User: The binding site here sets a mixed chemical problem. Oily side chains that want covering sit beside lysines, arginines and an aspartate that want partners of opposite charge, and exposed strand backbone wants hydrogen bonds. How does an antibody satisfy all three at once? The target is the ATP synthase epsilon chain from chloroplasts, possibly only one domain of it.

Target sequence: MTLNLYVLTPKRILWDSEVKEIILSTASGKIGVLPNHAPIFTGLDIGVLKIRLNDQWFTMTLMGGAARIVNNEITVVAHDGEKGSDIDPQEAQQTLEIAQDS

Starting antibody, VH then VL: VH: QVQLQQSGAELARPGASVKLSCKASGYTFTNDPISWVKQRTGQGLEWIGENLPGFDRIYHNEKFRGKATLTADKSSSTAYVQLSSLTSEDSAVYFCARTGIITYSVYWGQGTLVTVSA VL: DVLMTQTPLSLPVSLGDQASISCRSSQSVVNLSGKNRLEWYLQKPGQSPKLLIYKASNRASGVPDRFSGSGSGTDFTLKISRVEAEDLGVYYCFQSLDAPLTFGGGTKLEIK

Structure prediction before any mutation:
């Protein structure tokens, strides 16, 4: 079983493939999505979209937006986005917060 | 069956505005984008923009910003393009299409001819 | 803007011939998922365009297998193995990666 993932911004289509799993960043926390997930329409926070192909993860930073999941189709409409690095943005943010404590 | 039924031909004067409609049936209107495409007589195809009714989002070709305004009415499953400040450059056939950003089931309306003449 | 250049502009053929149409984009049309956002359309006289090929090489539903698409990145080809009368018209390539989405200038397939 796979999911069909589309990720759009006003400028371009960032992603359009079958995937095994995604992890979305929402206001209420992270949501893991596997095939046959119940329908969702949710707002997205600024954060990371994680995408699992086979046994590898791809990371993309999204600057907010919305996501719709229905019938194993996932449409993410983001305000902006870019390819993530191997460095987890959450770890980078946490490091900044620790450095700023005085 | 999926159908996109477009409004009838328009004859307009320079400086006027016209609003073209594209009524969708045979599918859930909010599931797929509706694109608008311009074709001047004997010429190629030009993408005007696209409406994602399920997300209340519009993507514009900046060339047409200010000329073409895309809207949709979810209750009537109808997409619209309004062309303002018409000139002879706006004389063309205008198509709506259910394009395949999300799906590759592409259905086109029959086109609406707009003629702008003094 | 991504410029889409088609060659030839006109392609005269005899029925039964193989036809080949080239499309070249001014920049890559590959997205982060590695997919070519490249489509081929046929517009017959007096009709709306009809999707033939999406993602460079996938035939749309109901399109005969004599149509095949190939290529990657910036260089793409549409082939028709045995041209039939119903294949005559203007062929357009189309990139759906970057806004504004853009068509090629068209290739008219016509009888010699």
């Amino acid at each position: 079983m796979t999911l069909n993932l589309y990720v759009l911004t006003p400028k371009r289509i960032l992603w359009d493939s079958e995937v095994k799993e995604i992890i979305l960043s929402t206001a209420s926390g992270k949501i893991g999505v596997l095939p046959n997930h119940a329908p969702i329409f949710t707002g997205l926070d600024i954060g990371v979209l994680k995408i699992r192909l086979n046994d590898q993860w791809f990371t993309m930073t999204l600057m907010g937006g919305a996501a719709r999941i229905v019938n194993n189709e996932i449409t993410v409409v983001a305000h902006d986005g870019e390819k993530g690095s191997d460095i987890d943005p959450q770890e980078a943010q946490q490091t900044l917060e620790i450095a700023q404590d005085s | 069956q999926v159908q996109l039924q477009q409004s009838g031909a328009e004859l307009a004067r320079p400086g006027a505005s016209v609003k073209l409609s594209c009524k969708a049936s045979g599918y859930t209107f909010t599931n797929d984008p509706i694109s608008w495409v311009k074709q001047r007589t004997g010429q190629g195809l030009e993408w005007i923009g696209e409406n994602l009714p399920g997300f209340d989002r519009i993507y514009h070709n900046e060339k047409f910003r200010g000329k073409a305004t895309l809207t949709a009415d979810k209750s009537s499953s109808t997409a619209y393009v309004q062309l303002s400040s018409l000139t002879s450059e706006d004389s063309a056939v205008y198509f709506c299409a259910r394009t395949g950003i999300i799906t590759y089931s592409v259905y086109w309306g029959q086109g609406t001819l707009v003629t702008v003449s003094a | 803007d991504v410029l889409m250049t088609q060659t030839p502009l006109s392609l005269p053929v005899s029925l039964g011939d193989q036809a080949s149409i080239s499309c070249r984009s001014s920049q890559s049309v590959v997205n982060l998922s590695g997919k070519n956002r490249l489509e081929w359309y046929l517009q017959k006289p007096g009709q709306s365009p009809k999707l033939l090929i999406y993602k460079a090489s996938n035939r749309a539903s109901g399109v005969p297998d004599r149509f095949s698409g190939s290529g990657s990145g910036t260089d793409f080809t549409l082939k028709i193995s045995r041209v039939e009368a119903e294949d005559l018209g203007v062929y357009y390539c189309f990139q759906s990666l970057d806004a504004p989405l853009t068509f090629g200038g068209g290739t008219k397939l016509e009888i010699k």

Advisor: Residues are numbered sequentially along each chain. A computational model predicts the complexes and scores their interfaces, and every change in binding discussed here comes from it, not from a measurement. In the starting model, VH covers the target's Phe41, Ala66 and Val77 with Phe55. VL runs along target residues 11 to 17, pairing Asp98 with Arg12, and Arg37 and Lys55 with Asp16.

User: Take VH L52F, in CDR-H2. If you can, please tell me: does the binder become less sticky toward the target?

Advisor: No, it is predicted to become stickier, and L52F joins the parent sequence. Leu52 only grazes the target's Leu8 and Val77, while Phe52 rests against Leu8 and Thr75. The likely reason is size: a larger aromatic side chain can cover more of this patch.

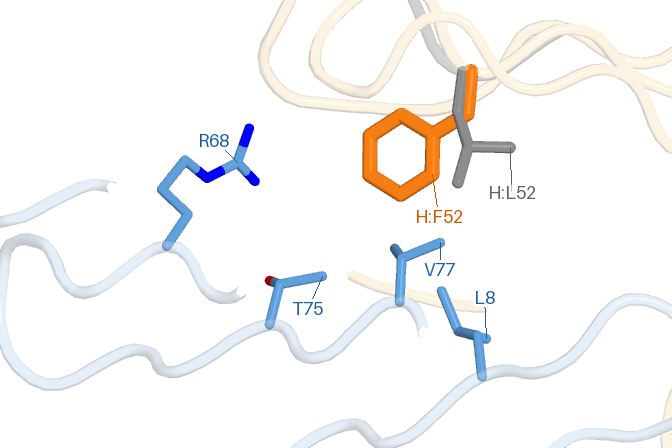
VH L52F near target Leu8, Arg68, Thr75 and Val77, with the old side chain in gray, the new one in orange and the target in blue. Each close-up shows one of several predicted models, with close polar atoms joined by dashes; the text counts only contacts that most of the models share.

User: Could three VL mutations together, N31I in CDR-L1 with S96V and D98E in CDR-L3, weaken the interaction with the target?

Advisor: Unlikely; predicted binding should stay similar, so the parent sequence is unchanged. Asn31 touches the target's Leu14 and hydrogen-bonds Asp16; Ile31 touches Ile13, Trp15 and Asp16 without that bond. Residue 96 only grazes Ile13 either way. Asp98 has a salt bridge with Arg12, whereas Glu98 forms one with Lys11. VL Leu32 also loses its backbone pairing with Leu14. Gains and losses may simply offset, and the trial can't separate them.

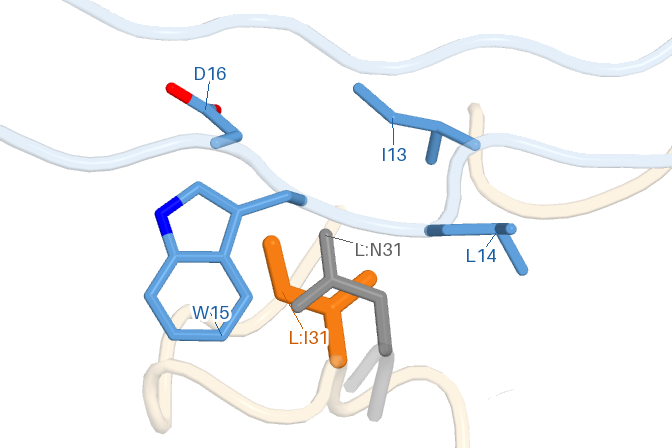
VL N31I beside target Ile13, Leu14, Trp15 and Asp16.

User: VH R57F in CDR-H2, with VL S96F and D98E: keep or toss, binding-wise?

Advisor: Either. Predicted binding is about the same, and the parent sequence stands. Arg57 touches only Val77 on the target, while Phe57 spreads over Leu8, Thr9, Pro10 and Val77. Phe96 adds little, and Glu98 loses the salt bridge with Arg12. The whole binder also shifts, costing VH Tyr104 a hydrogen bond to Asp16. Extra nonpolar contact may be compensating for lost polar contact.

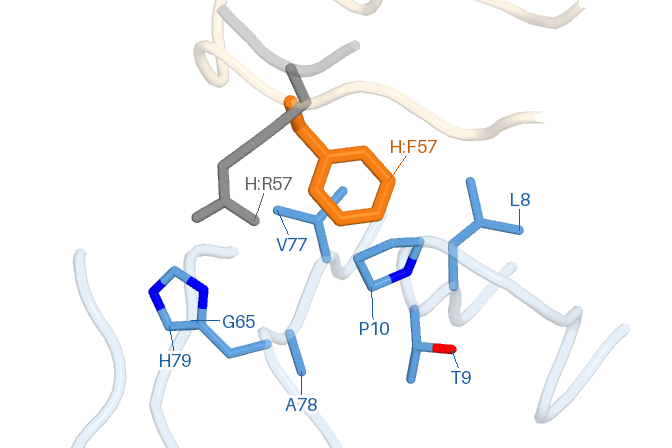
VH R57F near target Leu8, Thr9, Pro10, Gly65, Val77, Ala78 and His79.

User: Determine whether binding rises after VH Y59G in CDR-H2 together with VL L32V in CDR-L1.

Advisor: No, it is predicted to fall, and neither mutation is carried forward. Tyr59 lies against the target's Pro10; Gly59 has no steady contact. Val32 keeps its backbone pairing with Leu14 and its contacts with Leu14, Trp15 and Lys83, and adds Met60. Glycine has no side chain to cover the proline, which may explain the loss, though the trial doesn't isolate it.

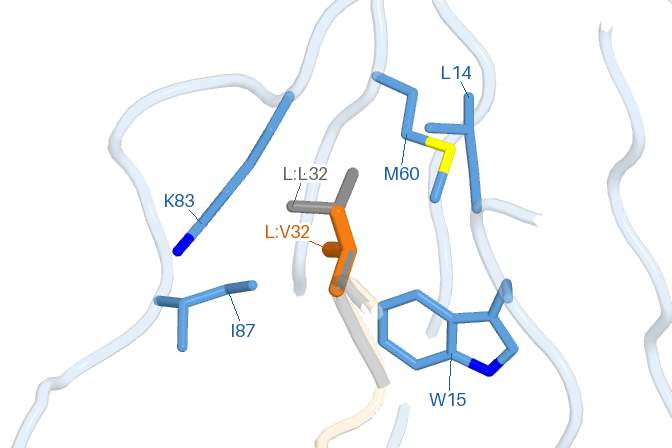
VL L32V near target Leu14, Trp15, Met60, Lys83 and Ile87, with the old binder laid onto the new pose.

User: Describe the change in predicted affinity resulting from VH I101L in CDR-H3 plus VL L97Y in CDR-L3.

Advisor: Predicted affinity rises, and both mutations enter the parent sequence. VH Ile101 touches the target's Ile13, while Leu101 touches Tyr6 instead. VL Tyr97 keeps the backbone pairing with Ile13 that Leu97 has, and its side chain now covers Arg12 and Ile13. The larger aromatic side chain plausibly helps, but the two mutations arrive together.

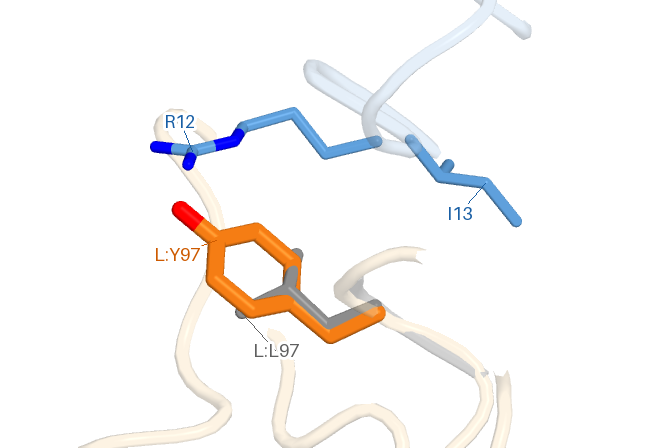
VL L97Y beside target Arg12 and Ile13.

User: Now VH L101I, which restores the starting residue, with VL S33A in CDR-L1. Does the binder become less sticky?

Advisor: No, it is predicted to be about equally sticky. The parent sequence keeps Leu101 and Ser33. Ile101 leaves Tyr6 for the target's Leu8 and Ile13. Ala33 still touches Trp15 but gives up Ser33's hydrogen bonds to Asp16. Meanwhile VL Asp98 gains a salt bridge with Lys11, which may make up for them.

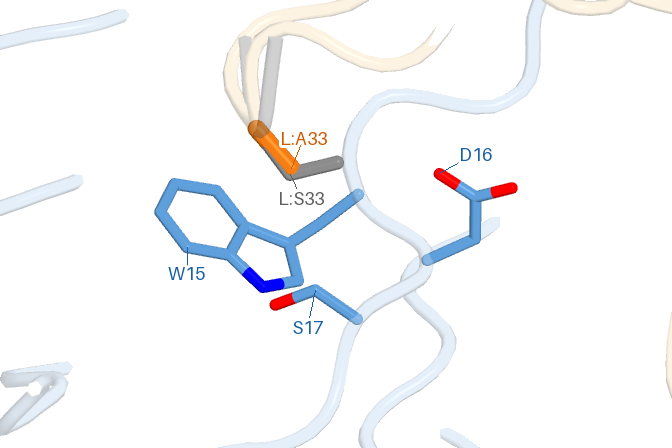
VL S33A near target Trp15, Asp16 and Ser17.

User: Could VL S33Y with VL D98N weaken the interaction?

Advisor: Yes, it likely weakens it a great deal, so the parent sequence stays. Tyr33 reaches the target's Trp15 and Leu53 but lacks serine's hydrogen bonds to Asp16. Asn98 merely brushes Lys11 and Arg12, where Asp98 holds a salt bridge with Arg12. A neutral asparagine can't form that bridge, a likely part of the loss; how much Tyr33 adds is unknown.

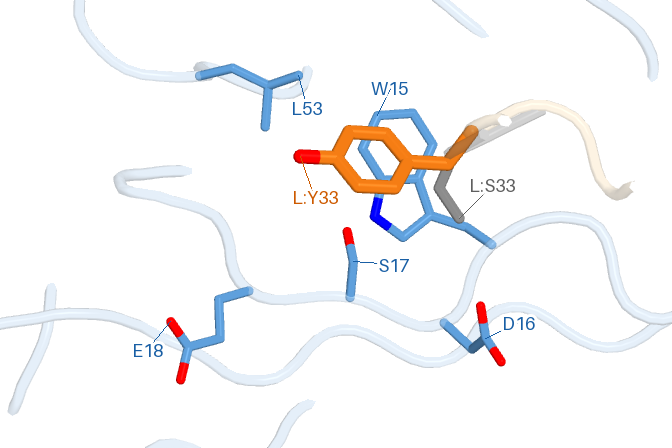
VL S33Y near target Trp15, Asp16, Ser17, Glu18 and Leu53.

User: VH R57L with VL R37Y, the latter in CDR-L1: keep or toss?

Advisor: Toss; predicted binding is far worse. Leu57 still touches the target's Val77, as Arg57 does. Tyr37 stays against Ile13 and Asp16 but replaces arginine's salt bridge to Asp16 with a hydrogen bond. Losing a positive charge beside an aspartate may hurt, yet these modest contact changes don't account for so large a drop.

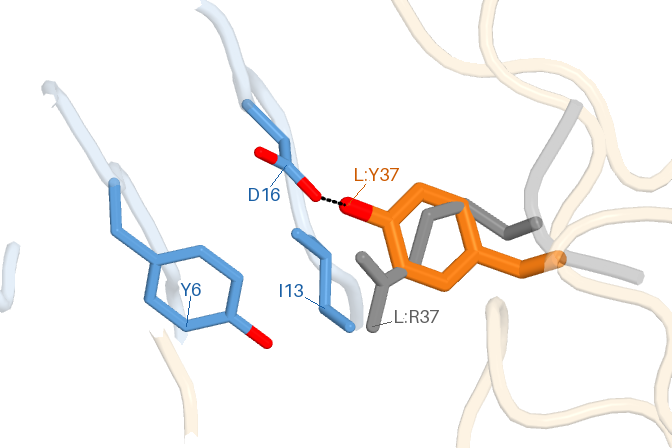
VL R37Y near target Tyr6, Ile13 and Asp16.

User: Does binding rise after VL S33W with VL Y97F?

Advisor: No, it is predicted to fall sharply, and the parent sequence is kept. The model gives no dependable placement for this variant, so its contacts can't be read. What is at stake is Ser33's hydrogen bonding to the target's Asp16 and Tyr97's contact with Arg12 and Ile13. Tryptophan may be too bulky for a place where serine fits, but the pair leaves that open.

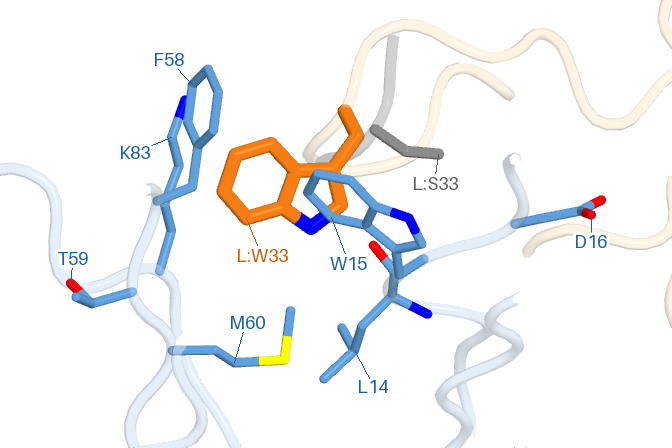
VL S33W near target Leu14, Trp15, Asp16, Phe58, Thr59, Met60 and Lys83.

User: What happens to predicted affinity with VL R37F alone?

Advisor: Predicted affinity falls, and Arg37 stays. Phe37 keeps touching the target's Ile13 and Asp16, but the salt bridge with Asp16 is gone. VL Lys35 gains a hydrogen bond to Asp16's backbone without rescuing the score. Since this mutation is tested alone, the loss is its own, and the missing charge is the likely reason.

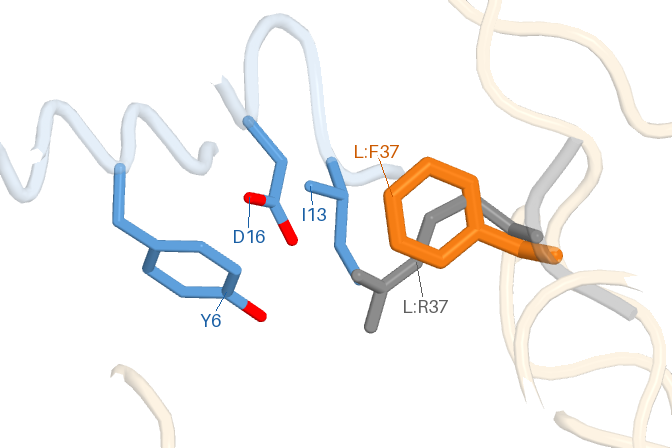
VL R37F near target Tyr6, Ile13 and Asp16.

User: With VH F55Y and Y59F, both in CDR-H2, does the binder become less sticky?

Advisor: Yes, much less sticky by prediction, and the parent sequence holds. Phe55 covers the target's Phe41, Ala66, Arg68, Thr75 and Val77. Tyr55 keeps all of these but Arg68 and adds a hydrogen bond to Thr75's backbone. Phe59 keeps Pro10 and adds Thr9. Elsewhere, VH Ile102 loses Asn4. On paper the contacts look nearly as good, so they don't explain the size of the fall.

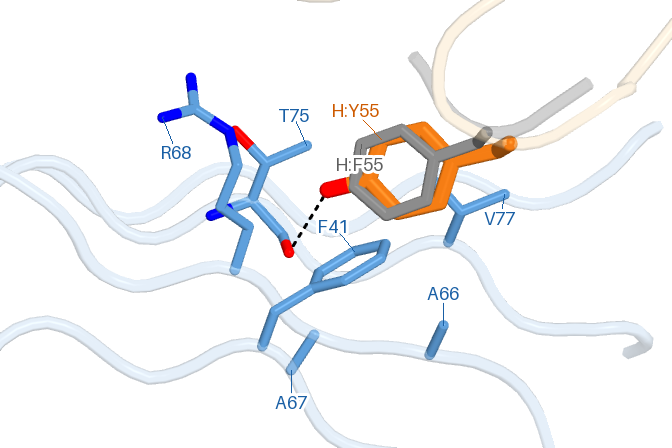
VH F55Y near target Phe41, Ala66, Ala67, Arg68, Thr75 and Val77.

User: Could VH Y104L in CDR-H3 with VL L32I weaken the interaction?

Advisor: Yes, it likely does, and the parent sequence is unchanged. Residue 104 has no steady target contact before or after. Ile32 keeps its backbone pairing with the target's Leu14 and trades Phe58 for Met60. VH Ile102 loses Glu73 and VL Arg37 loses Ile13, while VL Asp98 gains a salt bridge with Lys11. Isoleucine branches differently from leucine and may fit less well, but the trial can't confirm that.

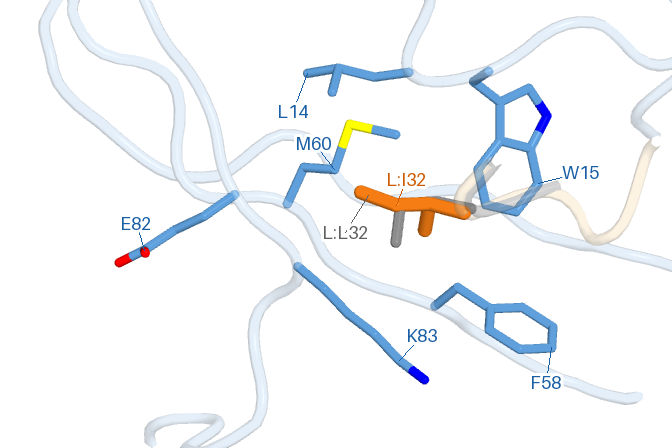
VL L32I near target Leu14, Trp15, Phe58, Met60, Glu82 and Lys83.

User: VH I102G, in CDR-H3: keep or toss?

Advisor: Toss; predicted binding worsens. Ile102 touches the target's Asn4 and Glu73, while Gly102 only skims Tyr6. VH Leu101 picks up Leu8, which isn't enough. This is a single mutation, so the loss is its own, probably because glycine leaves no side chain to make contact.

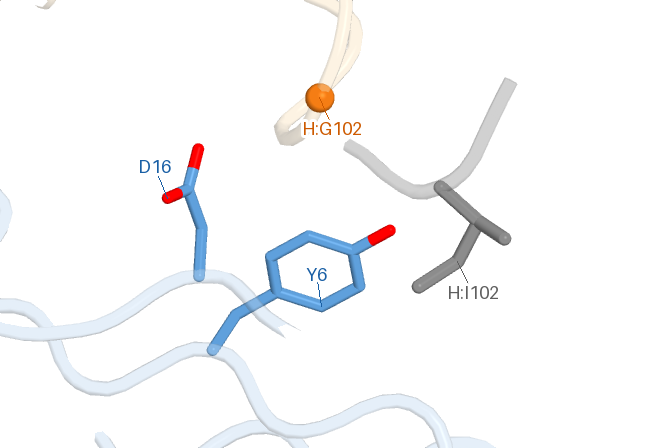
VH I102G near target Tyr6 and Asp16, with the old binder laid onto the new pose.

User: And VH R57Y by itself: does binding rise?

Advisor: No, it is predicted to fall steeply, so Arg57 remains in the parent sequence. Both arginine and tyrosine touch the target's Val77, and the only other listed change is VH Ile102 losing Asn4. The contacts don't explain a drop this large.

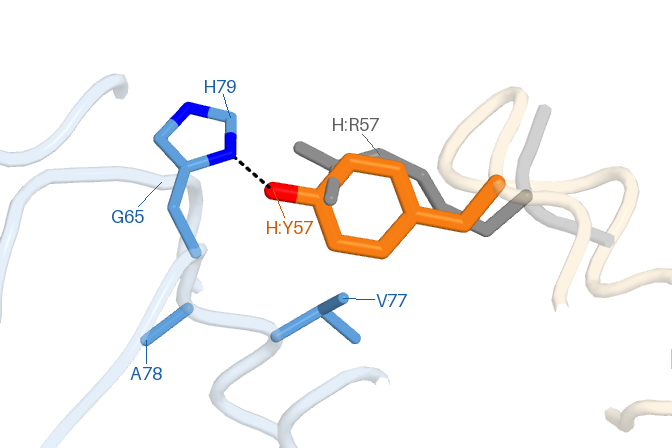
VH R57Y near target Gly65, Val77, Ala78 and His79.

User: Describe the change in predicted affinity from VH Y59I, VL R37F and VL D98E together.

Advisor: Predicted affinity rises, and all three become part of the parent sequence. Ile59 keeps the contact with the target's Pro10. Phe37 again gives up the salt bridge with Asp16. Glu98 bridges both Lys11 and Arg12, where Asp98 holds only Arg12. VH Arg57 gains a hydrogen bond to Thr9's backbone, and VL Asn31 gains them to the backbones of Ile13 and Leu14. Glutamate's extra length may let it serve both bases. R37F is unfavorable alone in the earlier parent, so its role here stays uncertain.

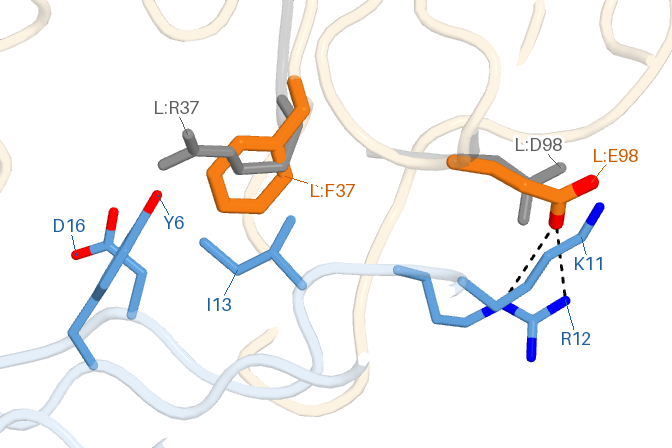
VL R37F and D98E near target Tyr6, Lys11, Arg12, Ile13 and Asp16.

User: With VH R57I, VL N31L and VL S33L, does the binder become less sticky?

Advisor: Yes, less sticky by prediction, and none is adopted. Ile57 keeps the target's Val77 but loses the hydrogen bond to Thr9. Leu31 touches Ile13, Leu14, Trp15 and Asp16, and Leu33 touches Trp15, Ala92 and Leu96, yet both lose hydrogen bonds to the target's backbone. Nonpolar side chains can't replace those bonds, a likely reason for the loss.

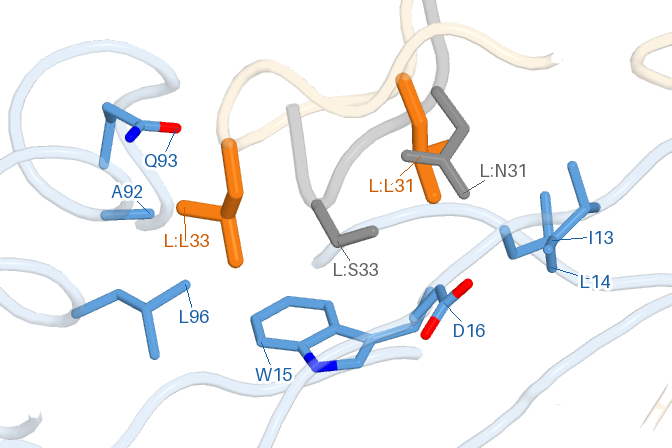
VL N31L and S33L near target Ile13, Leu14, Trp15, Asp16, Ala92, Gln93 and Leu96, with the old binder laid onto the new pose.

User: Could VL N31K with VL E98Q weaken the interaction?

Advisor: Yes, very strongly by prediction, and the parent sequence stands. No trustworthy arrangement emerges, so the new contacts are unknown. In the parent, Asn31 hydrogen-bonds the backbones of the target's Ile13 and Leu14, and Glu98 bridges Lys11 and Arg12. Neutral glutamine can't form those salt bridges, which may be part of the problem.

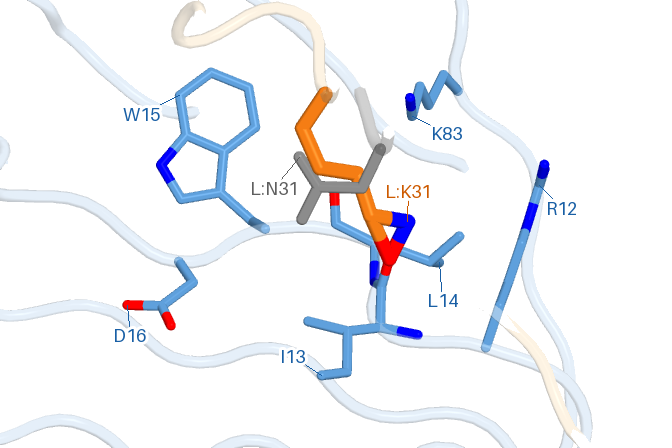
VL N31K near target Arg12, Ile13, Leu14, Trp15, Asp16 and Lys83.

User: Which design is best overall, then?

Advisor: It is the parent sequence carrying VH L52F, Y59I and I101L with VL R37F, L97Y and D98E. It is predicted to bind far better than the start.

Final antibody, VH then VL: VH: QVQLQQSGAELARPGASVKLSCKASGYTFTNDPISWVKQRTGQGLEWIGENFPGFDRIIHNEKFRGKATLTADKSSSTAYVQLSSLTSEDSAVYFCARTGLITYSVYWGQGTLVTVSA VL: DVLMTQTPLSLPVSLGDQASISCRSSQSVVNLSGKNFLEWYLQKPGQSPKLLIYKASNRASGVPDRFSGSGSGTDFTLKISRVEAEDLGVYYCFQSYEAPLTFGGGTKLEIK

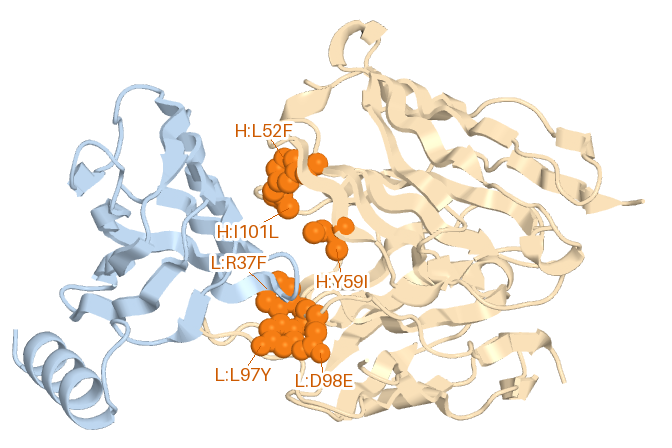
The whole final complex, with the target in pale blue, the binder in pale orange and the side chains that differ from the start as orange spheres.

User: So what does this target want from a binder?

Advisor: The predictions favor nonpolar cover from VH and polar, charge-matched contact from VL. In VH, an aromatic at 52 has the clearest support, since L52F helps alone. Phe55 covers the most target residues, and its one replacement, tyrosine, comes in a pair that fares far worse. Position 59 should keep a side chain over Pro10; isoleucine is in the best design. Ile102 is worth keeping over glycine. Arg57 is best left alone, as tyrosine costs a lot by itself, though phenylalanine is tolerated in one combination.

In VL, position 98 wants an acid facing Lys11 and Arg12. Glutamate appears only in neutral or improved combinations, while neutral asparagine and glutamine appear only in much worse ones. Position 33 seems to want something small: alanine is tolerated in a pair, but tyrosine, tryptophan and leucine all sit in losing sets. Asn31 is best kept for its hydrogen bonds, and Leu32 for its backbone pairing and contacts, though neither is tested alone. Tyr97 looks useful over Arg12, with the same caution. Position 37 depends on context: phenylalanine loses alone but belongs to the best design.

What to avoid, then, is neutralizing the acid at 98, crowding position 33, or stripping side chains from the VH loops. More contacts alone aren't a safe guide, since some variants keep nearly all of theirs and still score far worse.